The target is a DUF1798 family protein from Bacillaceae: MDKGGGAMEKELKALTKRLQQYNEQLLLIARRAREQNEEPDFFGDVKPMAEEVQAVAERWKDAASRWVRHARPKYVHERQIEAAADHMAKLCVEAFYPSVPERRIKQYSQAVAYTLALVKERLDDTSEAGKERF

The starting design is a 70-residue minibinder: NDDDDGSEEENRRENAAMLRIFMRELARYFAAKFGLPLSSLTPEVVLRLLRKDEEFDEFFTFQFRLYAPQ

In silico complex, binder last:
């Protein structure tokens, strides 16, 4: 049904925005961790944050993968979706640890940001072209 | 060749460091939970405890999968 497609894209757009916000927050966390150079409180701070981000990333991956198979957006592939979700899941822990090289944090964050922006752009394109439903 | 091999080896080293952090945190968790000396919580013991606790947090199982691909 056409309504299922619209609900999926609305959910995907919301999840994409949430991950963009987490990605920005994690960069701030990483900068603060390097400046303070202290070991984090894993069960008090790291794990709760990571569980929250991981749950959103997994829902996003499922929704985005289904959307890619269904809508066939240009220049967005399932491997990119899977990689972005994996990067988010690593980043949400690694950002808290000053021992993790800044290069690795920035690389993961930039790759995620690129994929999330591309997904958002293609969702906006699909909405504009949505006068024909297939 | 040095660039490619060095990058992959560096990534493996960085992943291994994260696995050691997870093992340390799990060892601390189980030591507190079961009243065990931290020194008794070798990697083998920690993994056995994690496996026996099927209701234990899927978080660590998921994270281990990200860092220990073969």
């Amino acid at each position: 049904m056409d309504k299922g497609g619209g609900a999926m894209e609305k959910e995907l757009k919301a999840l994409t925005k949430r991950l963009q916000q987490y990605n920005e927050q994690l960069l701030l966390i990483a900068r603060r961790a390097r400046e303070q150079n202290e070991e984090p409180d894993f069960f008090g701070d790291v794990k709760p944050m990571a569980e929250e981000v991981q749950a959103v990333a997994e829902r996003w991956k499922d929704a985005a993968s289904r959307w890619v198979r269904h809508a066939r957006p240009k220049y967005v592939h399932e491997r990119q979706i899977e990689a972005a979700a994996d990067h988010m899941a690593k980043l949400c822990v690694e950002a808290f640890y000053p021992s993790v090289p800044e290069r690795r944090i920035k690389q993961y964050s930039q790759a995620v940001a690129y994929t999330l922006a591309l997904v958002k752009e293609r969702l906006d394109d699909t909405s504009e072209a949505g006068k024909e439903r297939f | 060749n040095d660039d490619d091999d060095g990058s992959e080896e560096e990534n493996r080293r960085e992943n291994a460091a994260m696995l050691r952090i997870f093992m340390r945190e799990l060892a601390r968790y189980f030591a507190a939970k079961f009243g065990l000396p931290l020194s008794s919580l070798t990697p083998e013991v920690v993994l056995r405890l994690l496996r026996k606790d099927e209701e234990f947090d899927e978080f660590f199982t998921f994270q281990f999968r990200l860092y220990a691909p073969q």

The site is mostly helical. Target Phe42, Phe43, Ala50, Ala89, Val93 and Tyr97 offer a hydrophobic surface, bordered by charged residues such as Glu39, Lys47, Glu94 and Arg104. The binder meets it with helices 1 and 3. Each trial edits the best design so far, called the template. All structures and outcomes here are computed predictions, untested by experiment.

Trial 1 combines Ala16→Arg in binder helix 1 with Glu55→Asp in a loop. Neither original residue has a steady contact with the target. Per the model, the pair probably leaves recognition of the target intact. The replacements make no steady contact either, which likely explains the indifference. The template stays as it is.

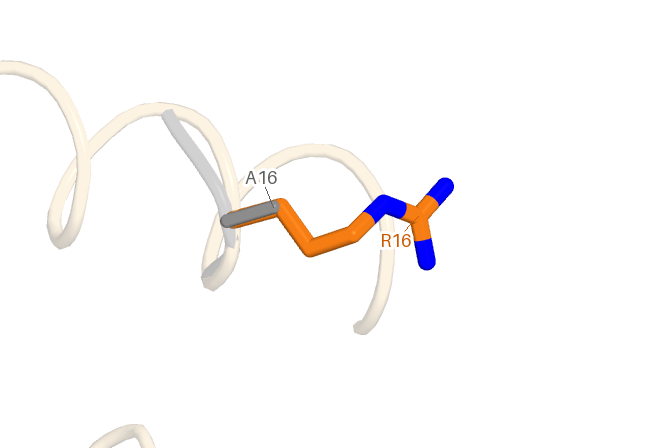
Ala16→Arg, with the old side chain gray and the new one orange; target residues, blue in the close-ups, are too distant to be drawn here. The close-ups each come from a single predicted structure, whose polar contacts are dashed; some don't hold up in repeat predictions, and the text doesn't count them.

Trial 2 makes Asp57→Glu and Gln63→Phe in helix 3. Asp57 forms a salt bridge with target Lys47 but lies near the like-charged Glu51, while Gln63 hydrogen-bonds to target Gln54 and the backbone of Ala89. Taken together, the edits are predicted to improve binding, and both enter the template. Glu57 has no steady contact, Phe63 rests against target Ala50, Ala89 and Val93, and binder Phe56 now meets target Lys47. Covering a hydrophobic patch with a ring plausibly helps, but so might easing the charge repulsion, and the trial cannot separate them.

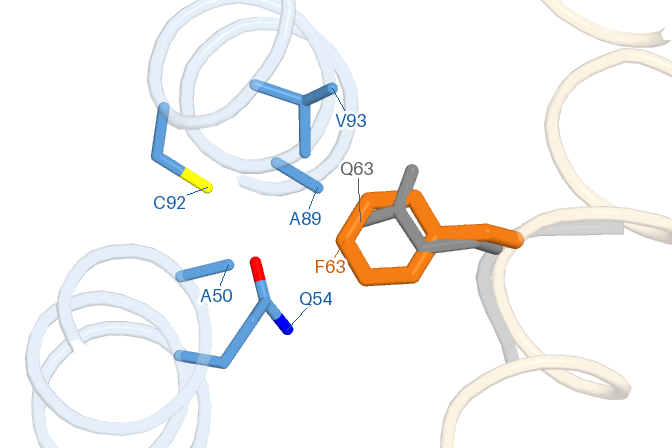
Gln63→Phe with target Ala50, Gln54, Ala89, Cys92 and Val93.

Trial 3 is Ile21→Ser in helix 1, where the isoleucine leans on target Tyr97. The prediction classes this mutant as strongly affinity-reducing. Serine only grazes the ring, and although binder Met18 picks up that contact, binder Phe22, Phe60 and Phe63 all lose some packing. A small polar group is probably a poor partner for the aromatic ring, with effects that spread across the interface.

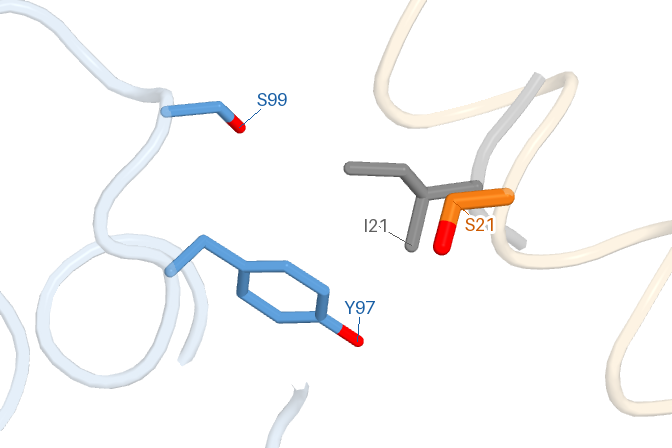
Ile21→Ser with target Tyr97 and Ser99.

Trial 4 pairs Phe59→Tyr with Phe63→Leu in helix 3. Phe59 lies against target Phe42, Lys47, Ala50 and Glu51, and Phe63 covers target Ala50, Ala89 and Val93. The variant is expected to bind on par with the template and is not kept. Tyr59 leaves target Phe42 and Ala50 and hydrogen-bonds to Gln54, while binder Leu63 makes only glancing contacts. The new hydrogen bond may offset the lost packing.

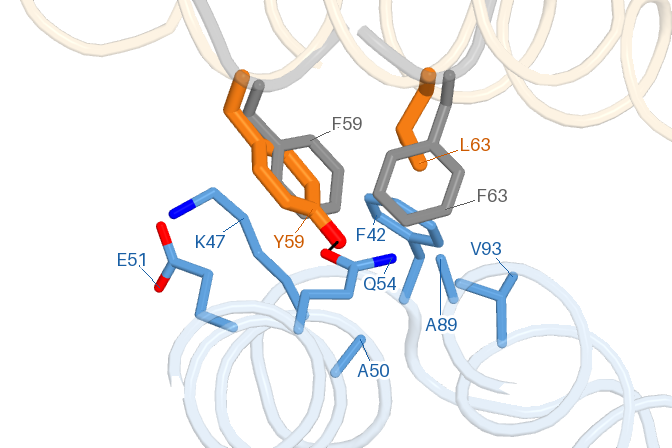
Phe59→Tyr and Phe63→Leu with target Phe42, Lys47, Ala50, Glu51, Gln54, Ala89 and Val93.

Trial 5 tests Glu25→Met in helix 1. The glutamate touches target Phe42 and sits near another negative charge, target Glu39. When the edit is modeled, the complex is greatly destabilized. Methionine reaches target Phe42 and Phe43, which looks attractive locally. However, binder Arg24 loses its salt bridge to target Glu39, and binder Phe60 and Phe63 lose contact with target Phe43 and Ala50, respectively. The local gain seems to come at its neighbors' expense.

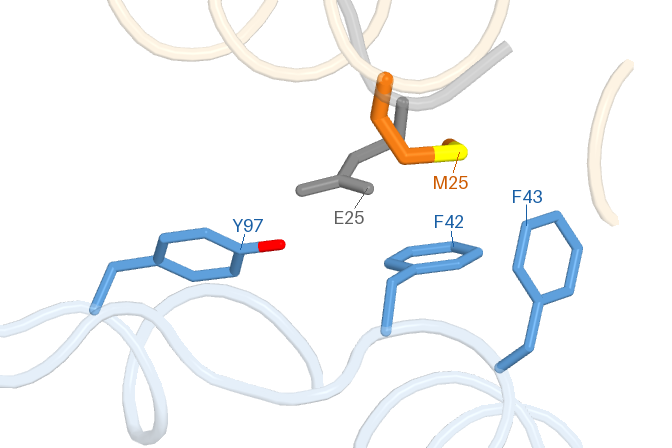
Glu25→Met with target Phe42, Phe43 and Tyr97.

Trial 6 makes Phe62→Tyr in helix 3, at a ring that contacts target Gln54 and Ala89. With this edit, predicted binding is comparable, and the template is unchanged. Tyrosine keeps the same partners, suggesting that the ring does the work and the hydroxyl is merely tolerated.

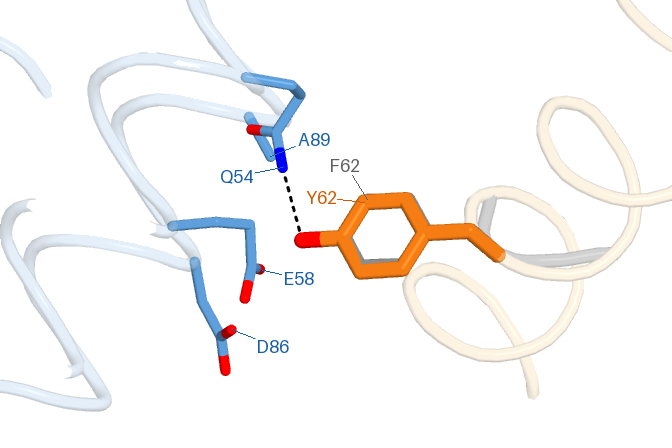
Phe62→Tyr with target Gln54, Glu58, Asp86 and Ala89.

Trial 7 combines Glu10→Met and Asn15→Arg in helix 1. Glu10 forms a salt bridge with target Arg103, and Asn15 hydrogen-bonds to target Arg104. Per the model, the pair probably impairs recognition severely. Met10 just brushes its old partner, and Arg15 finds no steady one. Removing a negative charge and adding a positive one likely suits this arginine-rich patch badly, though each edit's share is unknown.

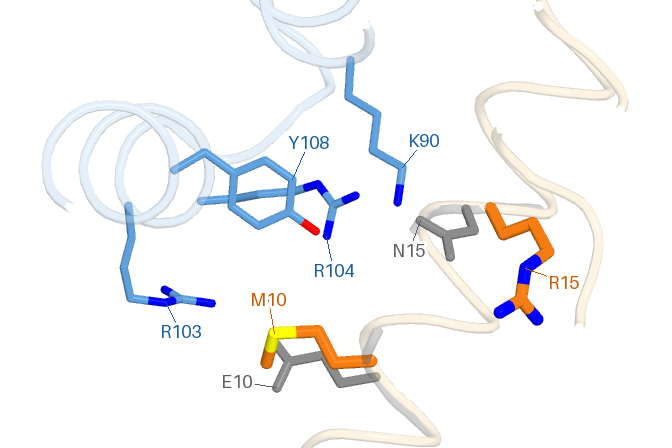
Glu10→Met and Asn15→Arg with target Lys90, Arg103, Arg104 and Tyr108.

Trial 8 makes Asn15→Trp in helix 1 and Tyr67→Asp in helix 3. Asn15 bonds to target Arg104, while Tyr67 lies along target Lys90 and Glu94 and hydrogen-bonds to the latter. This combination is predicted to worsen binding greatly. The binder can no longer be placed with confidence, so new contacts cannot be read. An acid near target Glu94 could be repelled, and tryptophan could be too bulky, but both are conjectures.

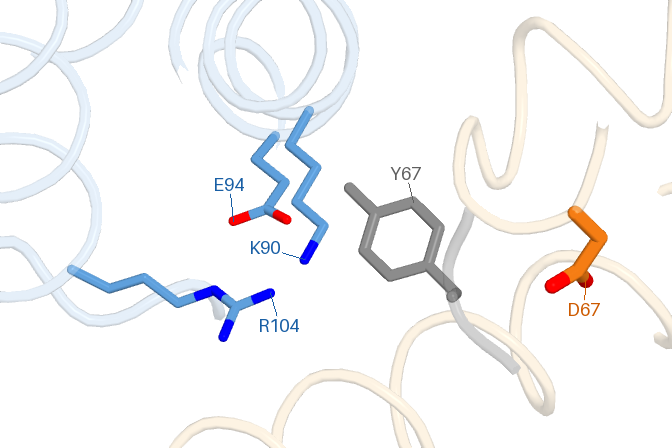
Tyr67→Asp, with the variant laid onto the earlier design's pose, beside target Lys90, Glu94 and Arg104.

Trial 9 is Phe56→Asn, in the loop before helix 3, where the ring touches target Phe43 and Lys47. The computed classification is affinity-enhancing, and Asn56 joins the template. Asparagine only skims those residues, but binder Met18 gains contact with target Val93 and Tyr97. Removing the bulky ring may let helix 1 settle better, though the contacts fall short of an explanation: Met18 made the same gains in trial 6 without benefit.

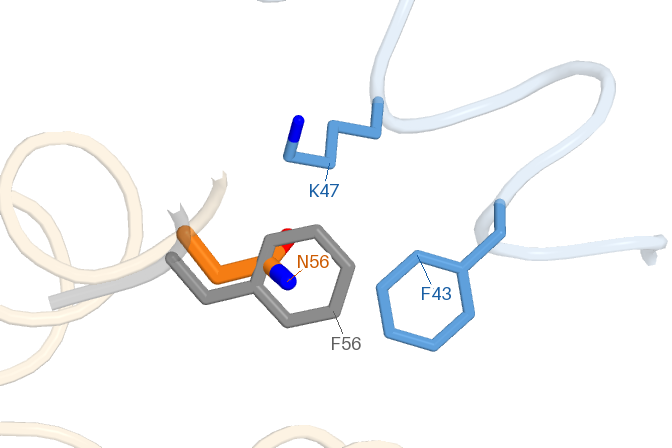
Phe56→Asn with target Phe43 and Lys47.

Trial 10 pairs Asn11→Trp in helix 1 with Tyr67→Glu. Asn11 hydrogen-bonds to target Arg104 and Tyr108, and Tyr67 now touches target Val93 as well as Lys90 and Glu94. The variant is expected to bind far more weakly than the template. Neither new residue holds a steady contact, and the binder shifts, finding other contacts while its Asn15 loses target Arg104. Both variants with an acid at position 67 fare badly, hinting that the ring matters, but each also carries a new tryptophan.

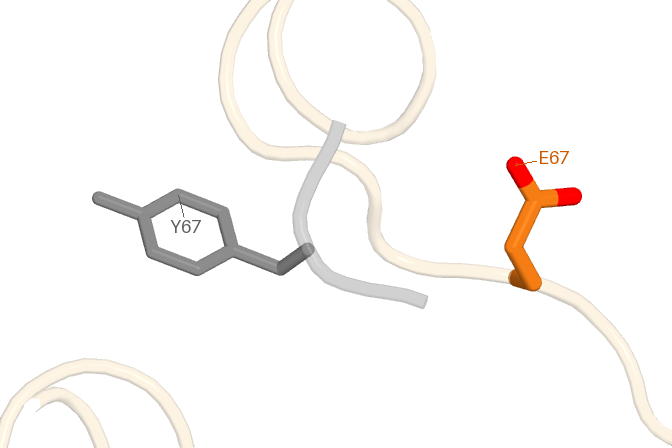
Tyr67→Glu, with the old binder laid onto the new pose and no target residue near enough to draw.

Trial 11 makes Asn11→Pro alone, replacing the amide that bonds to target Arg104 and Tyr108. When this is modeled, the complex is essentially unaffected, and the template keeps asparagine. Proline makes only faint contact with target Arg104, so the hydrogen bonds from position 11 appear dispensable.

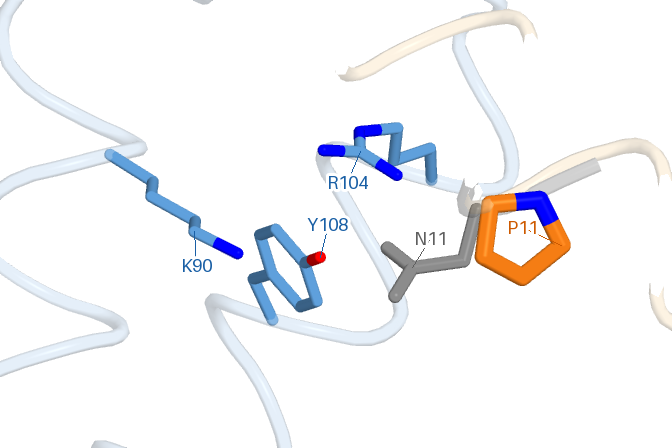
Asn11→Pro with target Lys90, Arg104 and Tyr108.

Trial 12 combines Asn11→His and Tyr67→Trp, again changing the amide beside target Arg104 and Tyr108 and the ring over target Lys90, Val93 and Glu94. If both edits are made, predicted binding is poorer. His11 bonds only to target Arg104. Trp67 reproduces the tyrosine's contacts, including its hydrogen bond, but binder Met18 loses target Val93. Since position 11 tolerates proline, the larger ring at 67 is a reasonable suspect, although it is not tested alone.

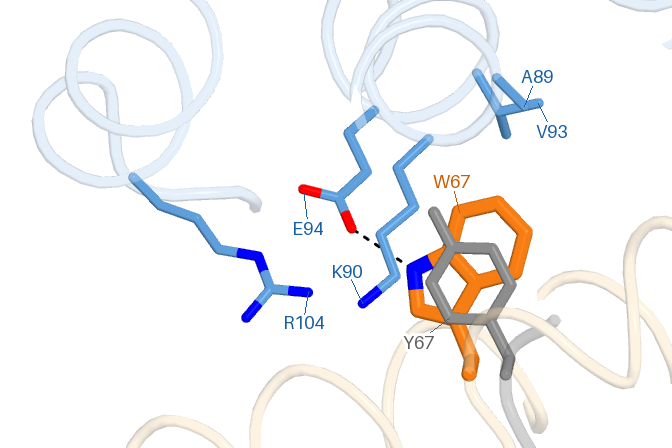
Tyr67→Trp with target Ala89, Lys90, Val93, Glu94 and Arg104.

Trial 13 reverses a charge in helix 1 with Glu14→Arg. In the template, the glutamate rests against target Pro101 and Arg104. Per the model, recognition probably remains intact, and the edit is not adopted. Arginine keeps both partners and adds a hydrogen bond to the backbone of target Ser99. Charge seems to matter little at this position.

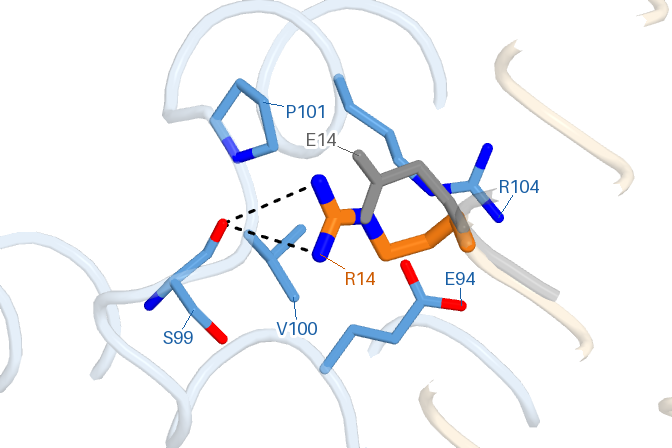
Glu14→Arg with target Glu94, Ser99, Val100, Pro101 and Arg104.

Trial 14 makes Phe59→Tyr and Phe60→Leu in helix 3. Phe59 sits among target Phe42, Lys47, Ala50 and Glu51, and Phe60 meets target Phe42 and Phe43. This pair is computed to worsen binding sharply. Tyr59 loses target Phe42, Leu60 loses target Phe43, and binder Met18, Phe63 and Tyr67 also shed contacts. The likely cause is a loosening of the aromatic cluster shared by the two proteins.

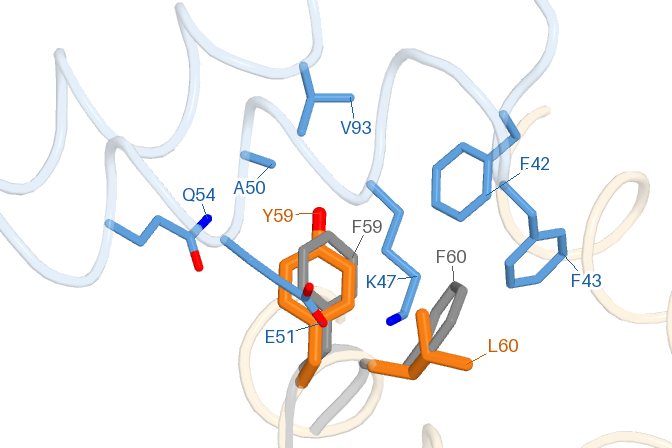
Phe59→Tyr and Phe60→Leu with target Phe42, Phe43, Lys47, Ala50 and Glu51.

Trial 15 is Phe22→Tyr in helix 1, where the ring spans target Phe42 and Val93. The prediction classes it as affinity-neutral, so phenylalanine stays. Tyrosine holds the same contacts. Elsewhere, binder Glu14 gains salt bridges to target Arg103 and Arg104, while binder Met18 and Tyr67 lose some packing. Preserving the ring is probably enough here.

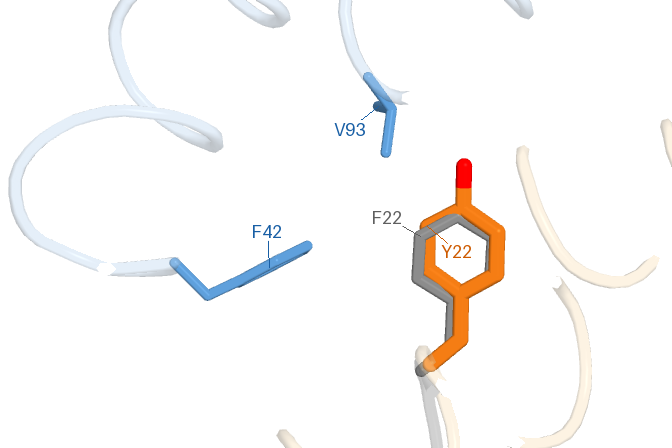
Phe22→Tyr with target Phe42 and Val93.

Trial 16 tests Arg28→Met in helix 1, where arginine forms a salt bridge with target Glu39. The variant is expected to bind about as well as the template, which is retained. Methionine has no steady contact. The bridge apparently contributes little, as is common where water competes for charges at an interface's rim.

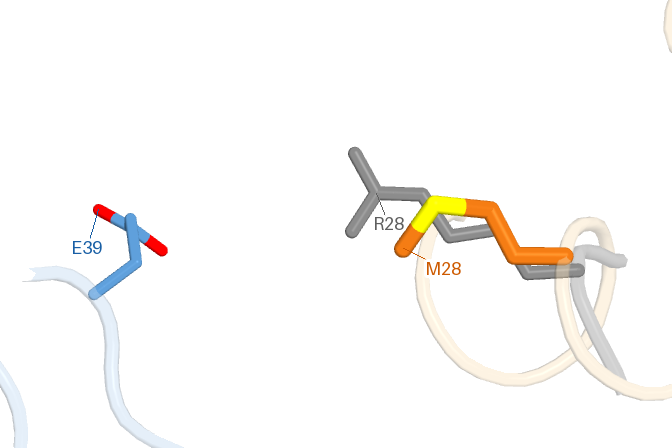
Arg28→Met with target Glu39.

Trial 17 isolates Phe59→Tyr, at the ring lying among target Phe42, Lys47, Ala50 and Glu51. When it is modeled alone, the complex is destabilized. Tyrosine keeps those partners, while binder Met18 and Tyr67 lose some packing. The same losses were harmless in trial 15, so the contacts do not settle the cause. The hydroxyl may be costly to accommodate unless it finds a partner, as it did with target Gln54 when binder Leu63 was present in trial 4.

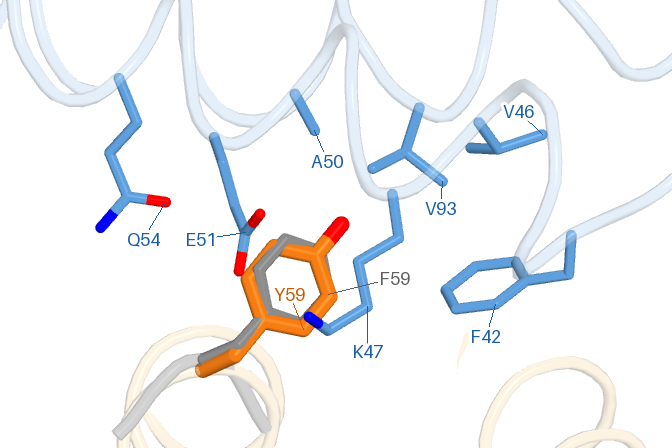
Phe59→Tyr with target Phe42, Val46, Lys47, Ala50, Glu51 and Gln54.

Trial 18 pairs Arg28→Lys with Tyr29→Lys in helix 1. Arg28 bridges to target Glu39, and Tyr29 touches target Phe43. If both are made, binding is predicted to be comparable, and neither is carried forward. Lys28 loses the bridge, while Lys29 still lies against target Phe43. Its long hydrocarbon stem may stand in for the ring.

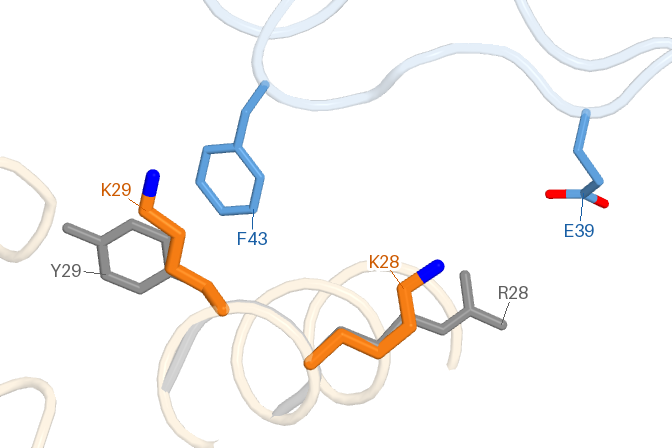
Arg28→Lys and Tyr29→Lys with target Glu39 and Phe43.

Trial 19 makes Glu14→Val, where the glutamate contacts target Pro101 and Arg104. Per the model, this probably leaves recognition intact, and the template stands. Valine keeps both contacts and also reaches target Val100. With acidic, basic and hydrophobic residues faring alike, the position seems to ask only for modest packing.

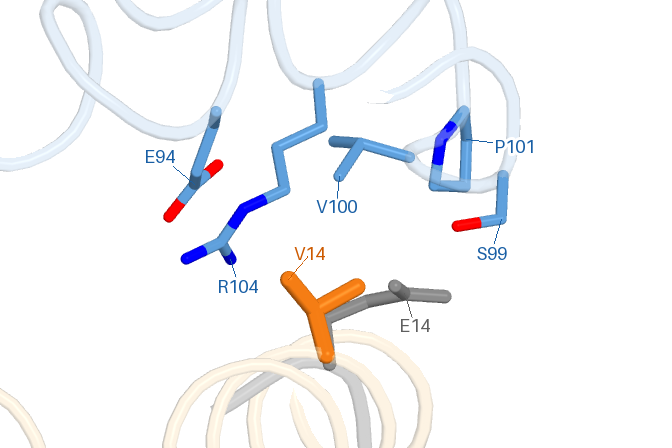
Glu14→Val with target Glu94, Ser99, Val100, Pro101 and Arg104.

The best design carries Asp57→Glu and Gln63→Phe from trial 2 and Phe56→Asn from trial 9. It is predicted to bind far better than the starting design, with a confidently modeled interface. Its sequence is: NDDDDGSEEENRRENAAMLRIFMRELARYFAAKFGLPLSSLTPEVVLRLLRKDEENEEFFTFFFRLYAPQ

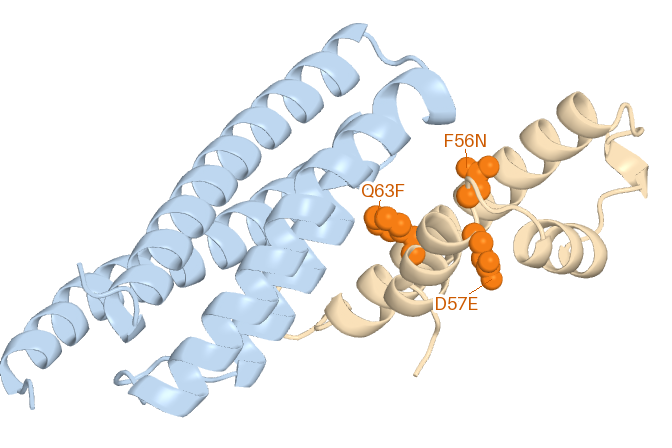
The final complex, with the target pale blue, the binder pale orange and the side chains that differ from the start as orange spheres.

The predictions favor a binder that covers the target's hydrophobic surface with rings from helix 3: Phe59 and Phe60 around target Phe42 and Phe43, Phe63 over target Ala89 and Val93, and Tyr67 hydrogen-bonded to target Glu94. Helix 1 completes the cover with hydrophobic Ile21 against target Tyr97 and an aromatic residue at 22. Binder Met18 and Leu66 also line the interface, though neither is varied. Around this core, the predictions favor keeping binder Glu25, keeping Glu10 and Asn15 near the target's arginines, and using asparagine over phenylalanine at loop position 56. Binder positions 22 and 62 accept phenylalanine or tyrosine, and 11, 14, 28 and 29 allow some quite different side chains.

The clearest things to avoid in the binder are serine at 21, methionine at 25 and tyrosine on its own at 59. Paired edits also argue, less directly, against leucine at 60, an acid or tryptophan at 67, and a more positive surface facing target Arg103 and Arg104.